# Side-chain swaps in a minibinder against a pentapeptide repeat protein

The target was a bacterial pentapeptide repeat-containing protein.

Target sequence: MARDCPGCNLKDADLRQANLVGANLQGANLQGVDLSRANLRRANLEGANLSGATMLSTNLPGANLKNADLTGADLSGSNLIQADFTGAELDNSIFKNTLQEGSKGLR

Starting binder: MYWVFVILTSKKELEKEITEKLKEIFGEYAPKANLGPDVDDEKGKVEYMIAALIKDEKEAKEIFEKLKEFAEKIEKKGGKRKVKIKKA

All structures and outcomes described here were computed, and none was measured in an experiment.

1. The first mutant combined F5H, A33K, A51S and K86H. Binder F5 had rested against target I81, L99 and E101, and K86 had paired with E101, while both alanines only grazed the target. The modelled interface deteriorated sharply, and no reliable pose emerged. A more polar ring and a lost salt bridge were plausible causes, though their effects could not be separated.

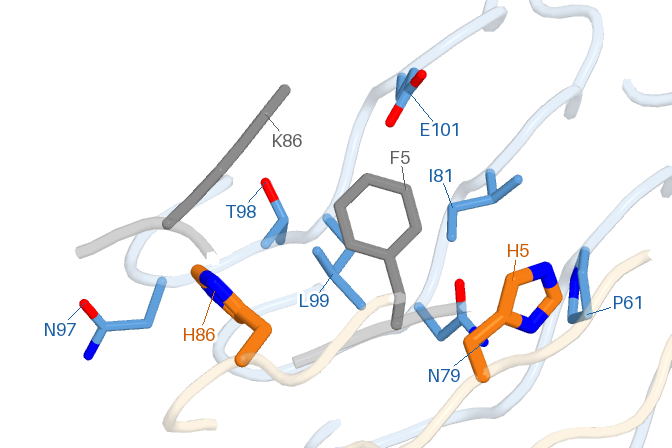
F5H and K86H near target I81, L99 and E101, with old side chains in gray, new ones in orange and target residues in blue. The close-ups each come from a single predicted structure, whose polar contacts are dashed; some don't hold up in repeat predictions, and the text doesn't count them.

2. F5S, P37L, D38L and A51R were tried on the starting design. F5 had covered target I81 and L99, D38 had formed salt bridges with target R41 and R42, and P37 and A51 had made marginal contacts. This mutant ranked far worse and could not be placed with confidence, probably because it gave up both hydrophobic cover and charge pairing.

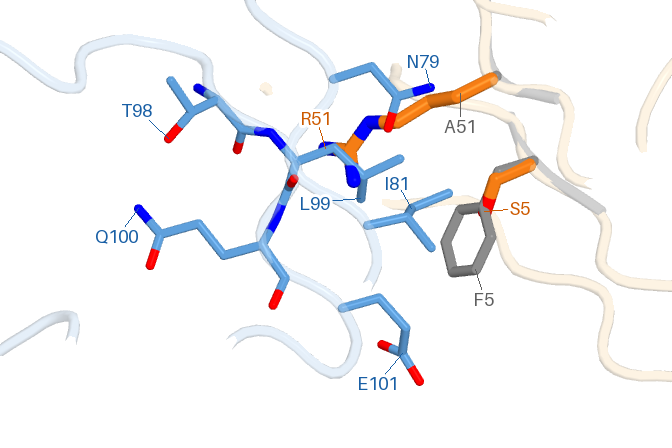
A51R and F5S, overlaid on the earlier pose, near target N79, I81 and L99.

3. K86A alone shortened the fourth-strand lysine that had paired with target E101. The swap was predicted to be severely damaging, leaving no dependable binding geometry. Binder K82, another partner of that glutamate, was still present, so it apparently could not stand in for K86.

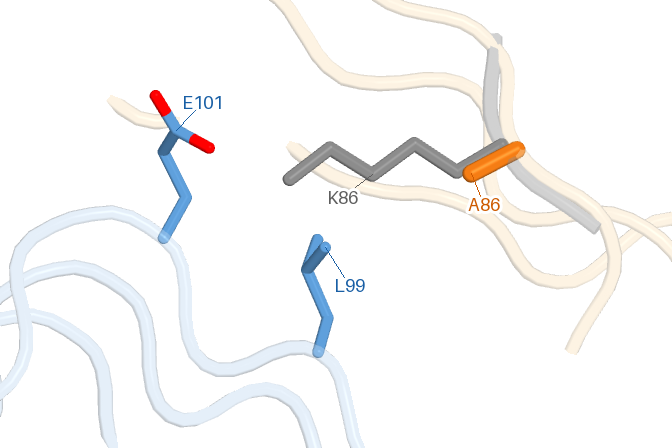
K86A, overlaid on the earlier pose, with target L99 and E101.

4. Next came F5D, A33E, N34Q and D38L. F5 had lain on target I81 and L99, D38 had engaged target R41 and R42, and A33 and N34 had brushed target N39. The result was far inferior by the score, with an uncertain pose. An aspartate at position 5 would probably suit neither the hydrophobic patch nor nearby target E101, and leucine at 38 could not pair with arginine.

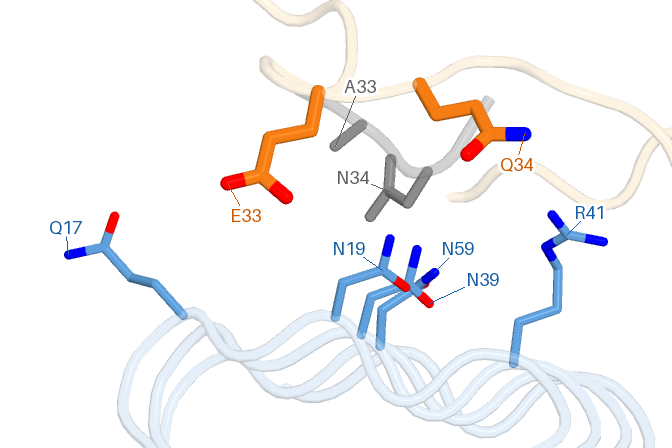
N34Q and A33E, overlaid on the earlier pose, near target N39, R41 and N59.

5. L53A trimmed a third-strand leucine that had only just reached target G77 and N97. It was predicted to diminish binding greatly, and no convincing complex formed. Such light contacts did not explain the loss. The leucine may have supported the binder's own sheet, or W3, which met the same target residues.

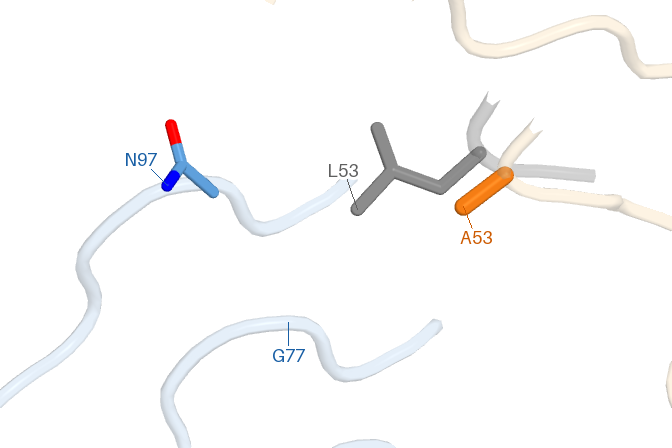
L53A beside target G77 and N97.

6. In A33V, N34T, D38N and A51P, the only substantial contacts at stake were those of binder D38 with target R41 and R42. The mutant ranked far worse and had no settled position on the target. Asparagine lacks the charge for a salt bridge, and proline could have disrupted the third strand, so either may have contributed.

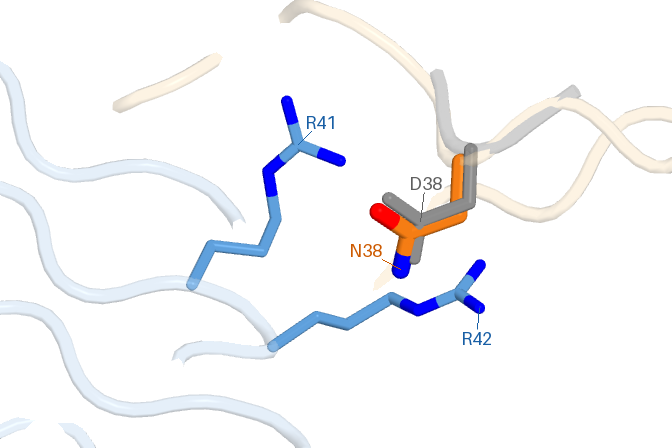
D38N, overlaid on the earlier pose, with target R41 and R42.

7. W3V was combined with N34S, L53N and K86V. Binder W3 had nestled among target G77, S78, N79, N97, T98 and L99, hydrogen bonding to the N97 backbone. K86 had paired with target E101, whereas N34 and L53 were peripheral. The modelled interface deteriorated badly, with no trustworthy pose. Valine offers neither the breadth nor the NH of an indole, but positions 53 and 86 had each been sensitive alone, so W3V could not take all the blame.

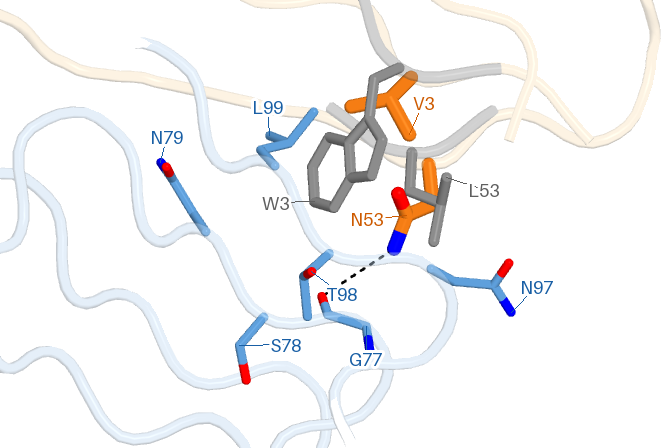
W3V and L53N near target G77, N79, N97 and L99.

8. W3S, F5H, P37L and D38W replaced the first-strand aromatics that had flanked target L99, along with the proline near target R41 and the aspartate paired with it. The set was predicted to be highly damaging. Its placement was unresolved, plausibly because aromatic packing and charge pairing were disturbed together.

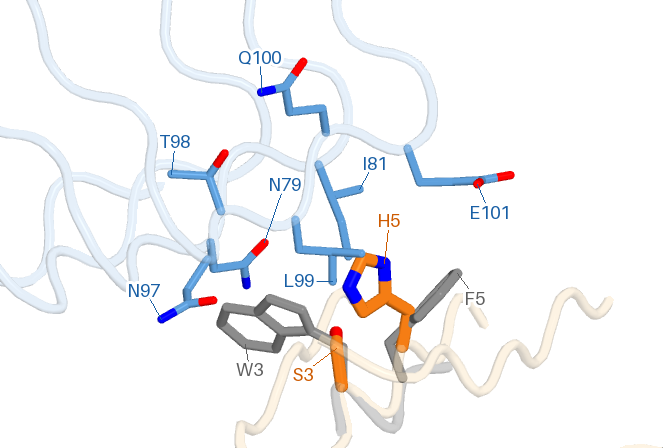
W3S and F5H, overlaid on the earlier pose, near target I81, N97 and L99.

9. G36E, again made on the starting design, gave a side chain to a loop glycine that had skimmed target R41. The modelled interface improved, and this became the best design so far. E36 formed a salt bridge and a backbone hydrogen bond with R41, and binder P37 gained a backbone hydrogen bond to it too. The acid probably complemented this basic patch and helped seat the loop.

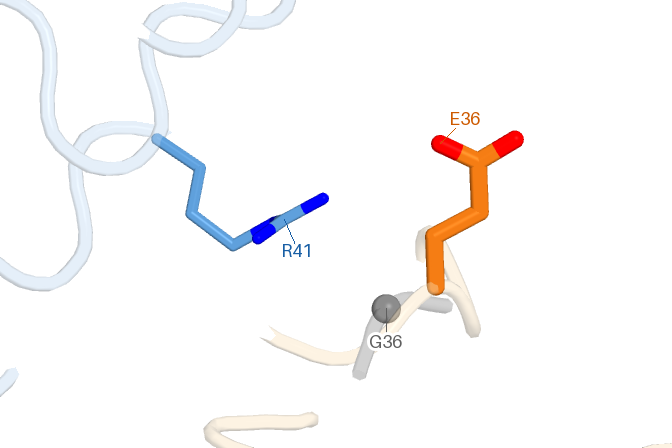
G36E beside target R41.

10. With E36 in place, N34R lengthened a loop residue that now lay against target N59. It ranked worse and was not kept. The arginine retained that contact and added a hydrogen bond to the backbone of target R37, so the contacts did not account for the decline. Extra positive charge near an arginine-rich surface may have carried a cost.

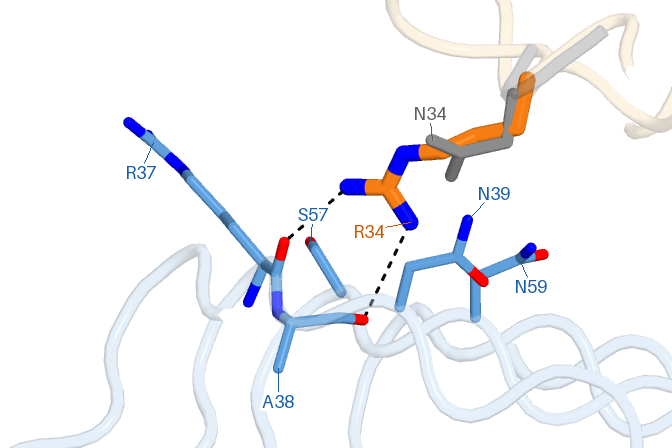
N34R with target R37, N39 and N59.

11. N34R was then tried with P31E, K32S and R81Q. Binder N34 had leaned on target N59, and the other three had no persistent target contact. The combination was predicted to be advantageous, and all four swaps joined G36E in the best design so far. R34 again met N59 and the backbone of target R37, although E36 lost its salt bridge to target R41. Since N34R alone had ranked worse, the companion swaps evidently mattered. Each made the binder less positive, perhaps offsetting the arginine, but none was tested separately.

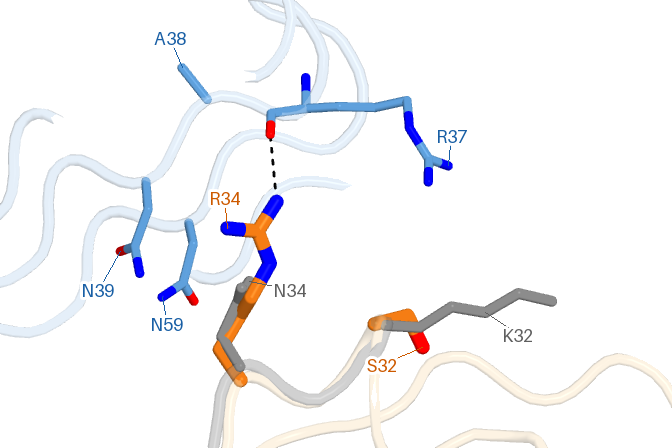
N34R and K32S with target R37, N39 and N59.

12. P37V replaced a loop proline that at this stage made only glancing contact with target R41. It was far inferior by the score, and its pose was unreliable. Direct contacts offered little explanation. Proline's restricted backbone may have shaped the loop that presented binder D38.

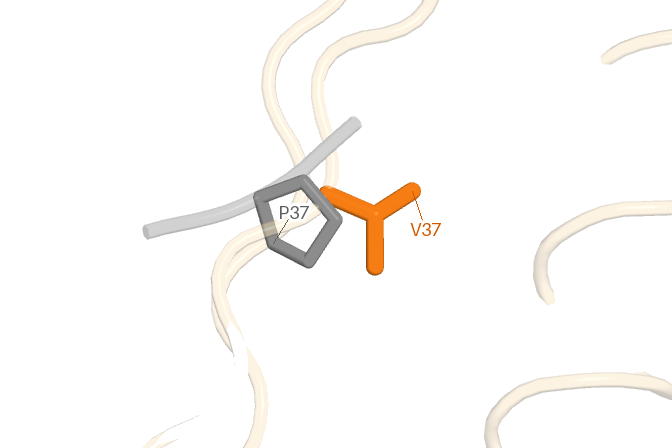
P37V, with no target residue close enough to be drawn.

13. Another mutant carried W3Q, R34Y, E36W and K82N. W3 had occupied its site around target N97, R34 had bonded to the target R37 backbone, E36 had grazed target R41, and K82 had paired with target E101. Predicted binding fell steeply, with no well-defined complex. Losing the indole and a lysine while crowding the loop with aromatics offered several possible causes.

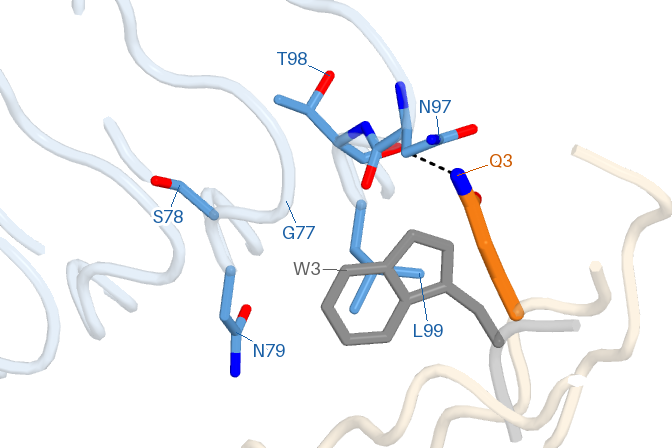
W3Q among target G77, S78, N79, N97, T98 and L99.

14. F5Y, R34N, E36R and M49Y came together. F5 had contacted target I81, L99 and E101, and M49 target P61, I81 and Q82, while R34 had met target R37 and N59 and E36 lay near target R41. The mutant ranked far worse. Y5, N34 and Y49 did form hydrogen bonds, to target E101, N39 and Q82 respectively. However, binder I7 left target I81, and binder K84 and K86 lost salt bridges to E101. The tyrosines may have shifted the sheet, or Y5 may have competed with the lysines.

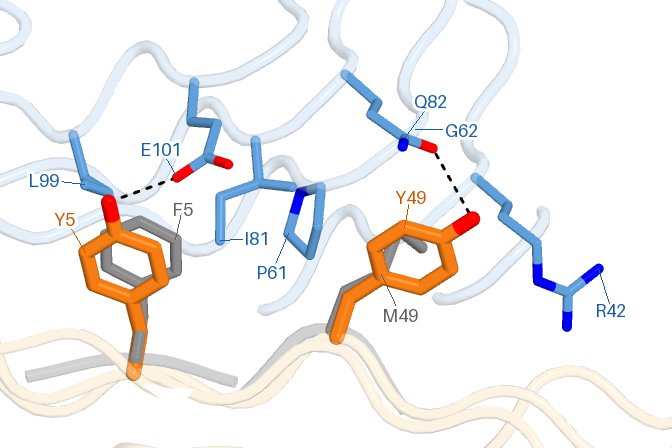
M49Y and F5Y with target P61, I81, Q82 and E101.

15. M1A, F5L, K82A and K84P altered a terminal residue that had brushed target N97, the ring on target I81 and L99, and lysines paired with target E101. The modelled interface deteriorated drastically, leaving no credible pose. Leucine preserved hydrophobic character, but its smaller surface, the missing charges or a proline within the fourth strand could each have been responsible.

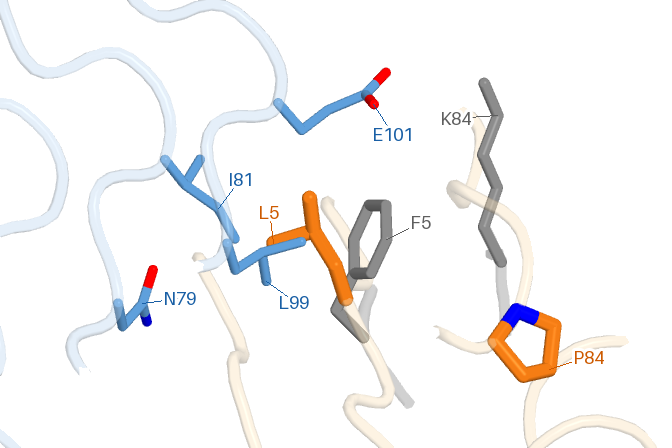
F5L and K84P, overlaid on the earlier pose, near target I81, L99 and E101.

16. P37A put a small residue in place of the binder proline at the edge of target R41. It ranked worse, though less severely than P37V. Alanine kept the faint contact, and binder E36 gained a hydrogen bond to target N39 and a salt bridge to R41. These gains did not explain the outcome, but both swaps at position 37 fitted a role for proline in holding the loop's shape.

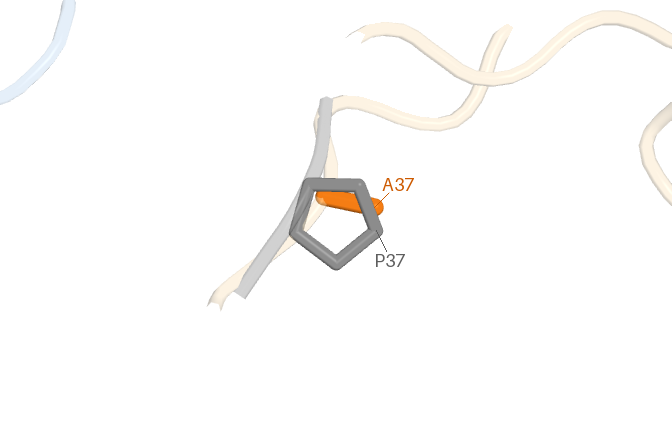
P37A, with no target residue near enough to be shown.

The best design overall was mutant 11, carrying P31E, K32S, N34R, G36E and R81Q. It ranked far better than the start, and its interface was predicted with confidence.

Final binder: MYWVFVILTSKKELEKEITEKLKEIFGEYAESARLEPDVDDEKGKVEYMIAALIKDEKEAKEIFEKLKEFAEKIEKKGGKQKVKIKKA

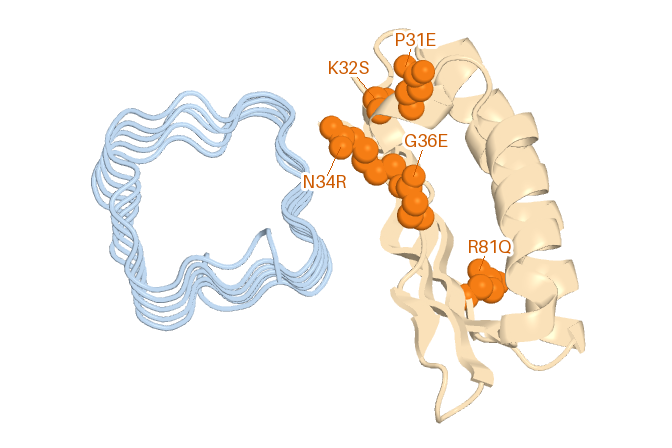
The whole final complex, with the target in pale blue, the binder in pale orange and side chains that differ from the start as orange spheres.

The predictions favored a hydrophobic sheet face flanked by complementary charges. At its center, binder W3 supplied a broad ring and a hydrogen bond to the target N97 backbone, with A88 also against N97, while F5, I7 and M49 gathered around target I81. On one flank, lysines at binder positions 82, 84 and 86 met target E101. On the other, acidic D38 paired with target R41 and R42, and binder E47 with R42. Of these binder residues, only K86 was tested alone. In the loop, the predictions preferred glutamate at 36 and proline at 37, and rewarded arginine at 34 only alongside swaps that reduced positive charge elsewhere.

The changes to avoid were trimming binder K86 or L53, replacing P37 and, on the weaker evidence of combined swaps, altering W3, F5 or D38 or putting proline into a strand. Lightly contacting residues could still matter greatly, and extra hydrogen bonds did not by themselves ensure better predicted binding.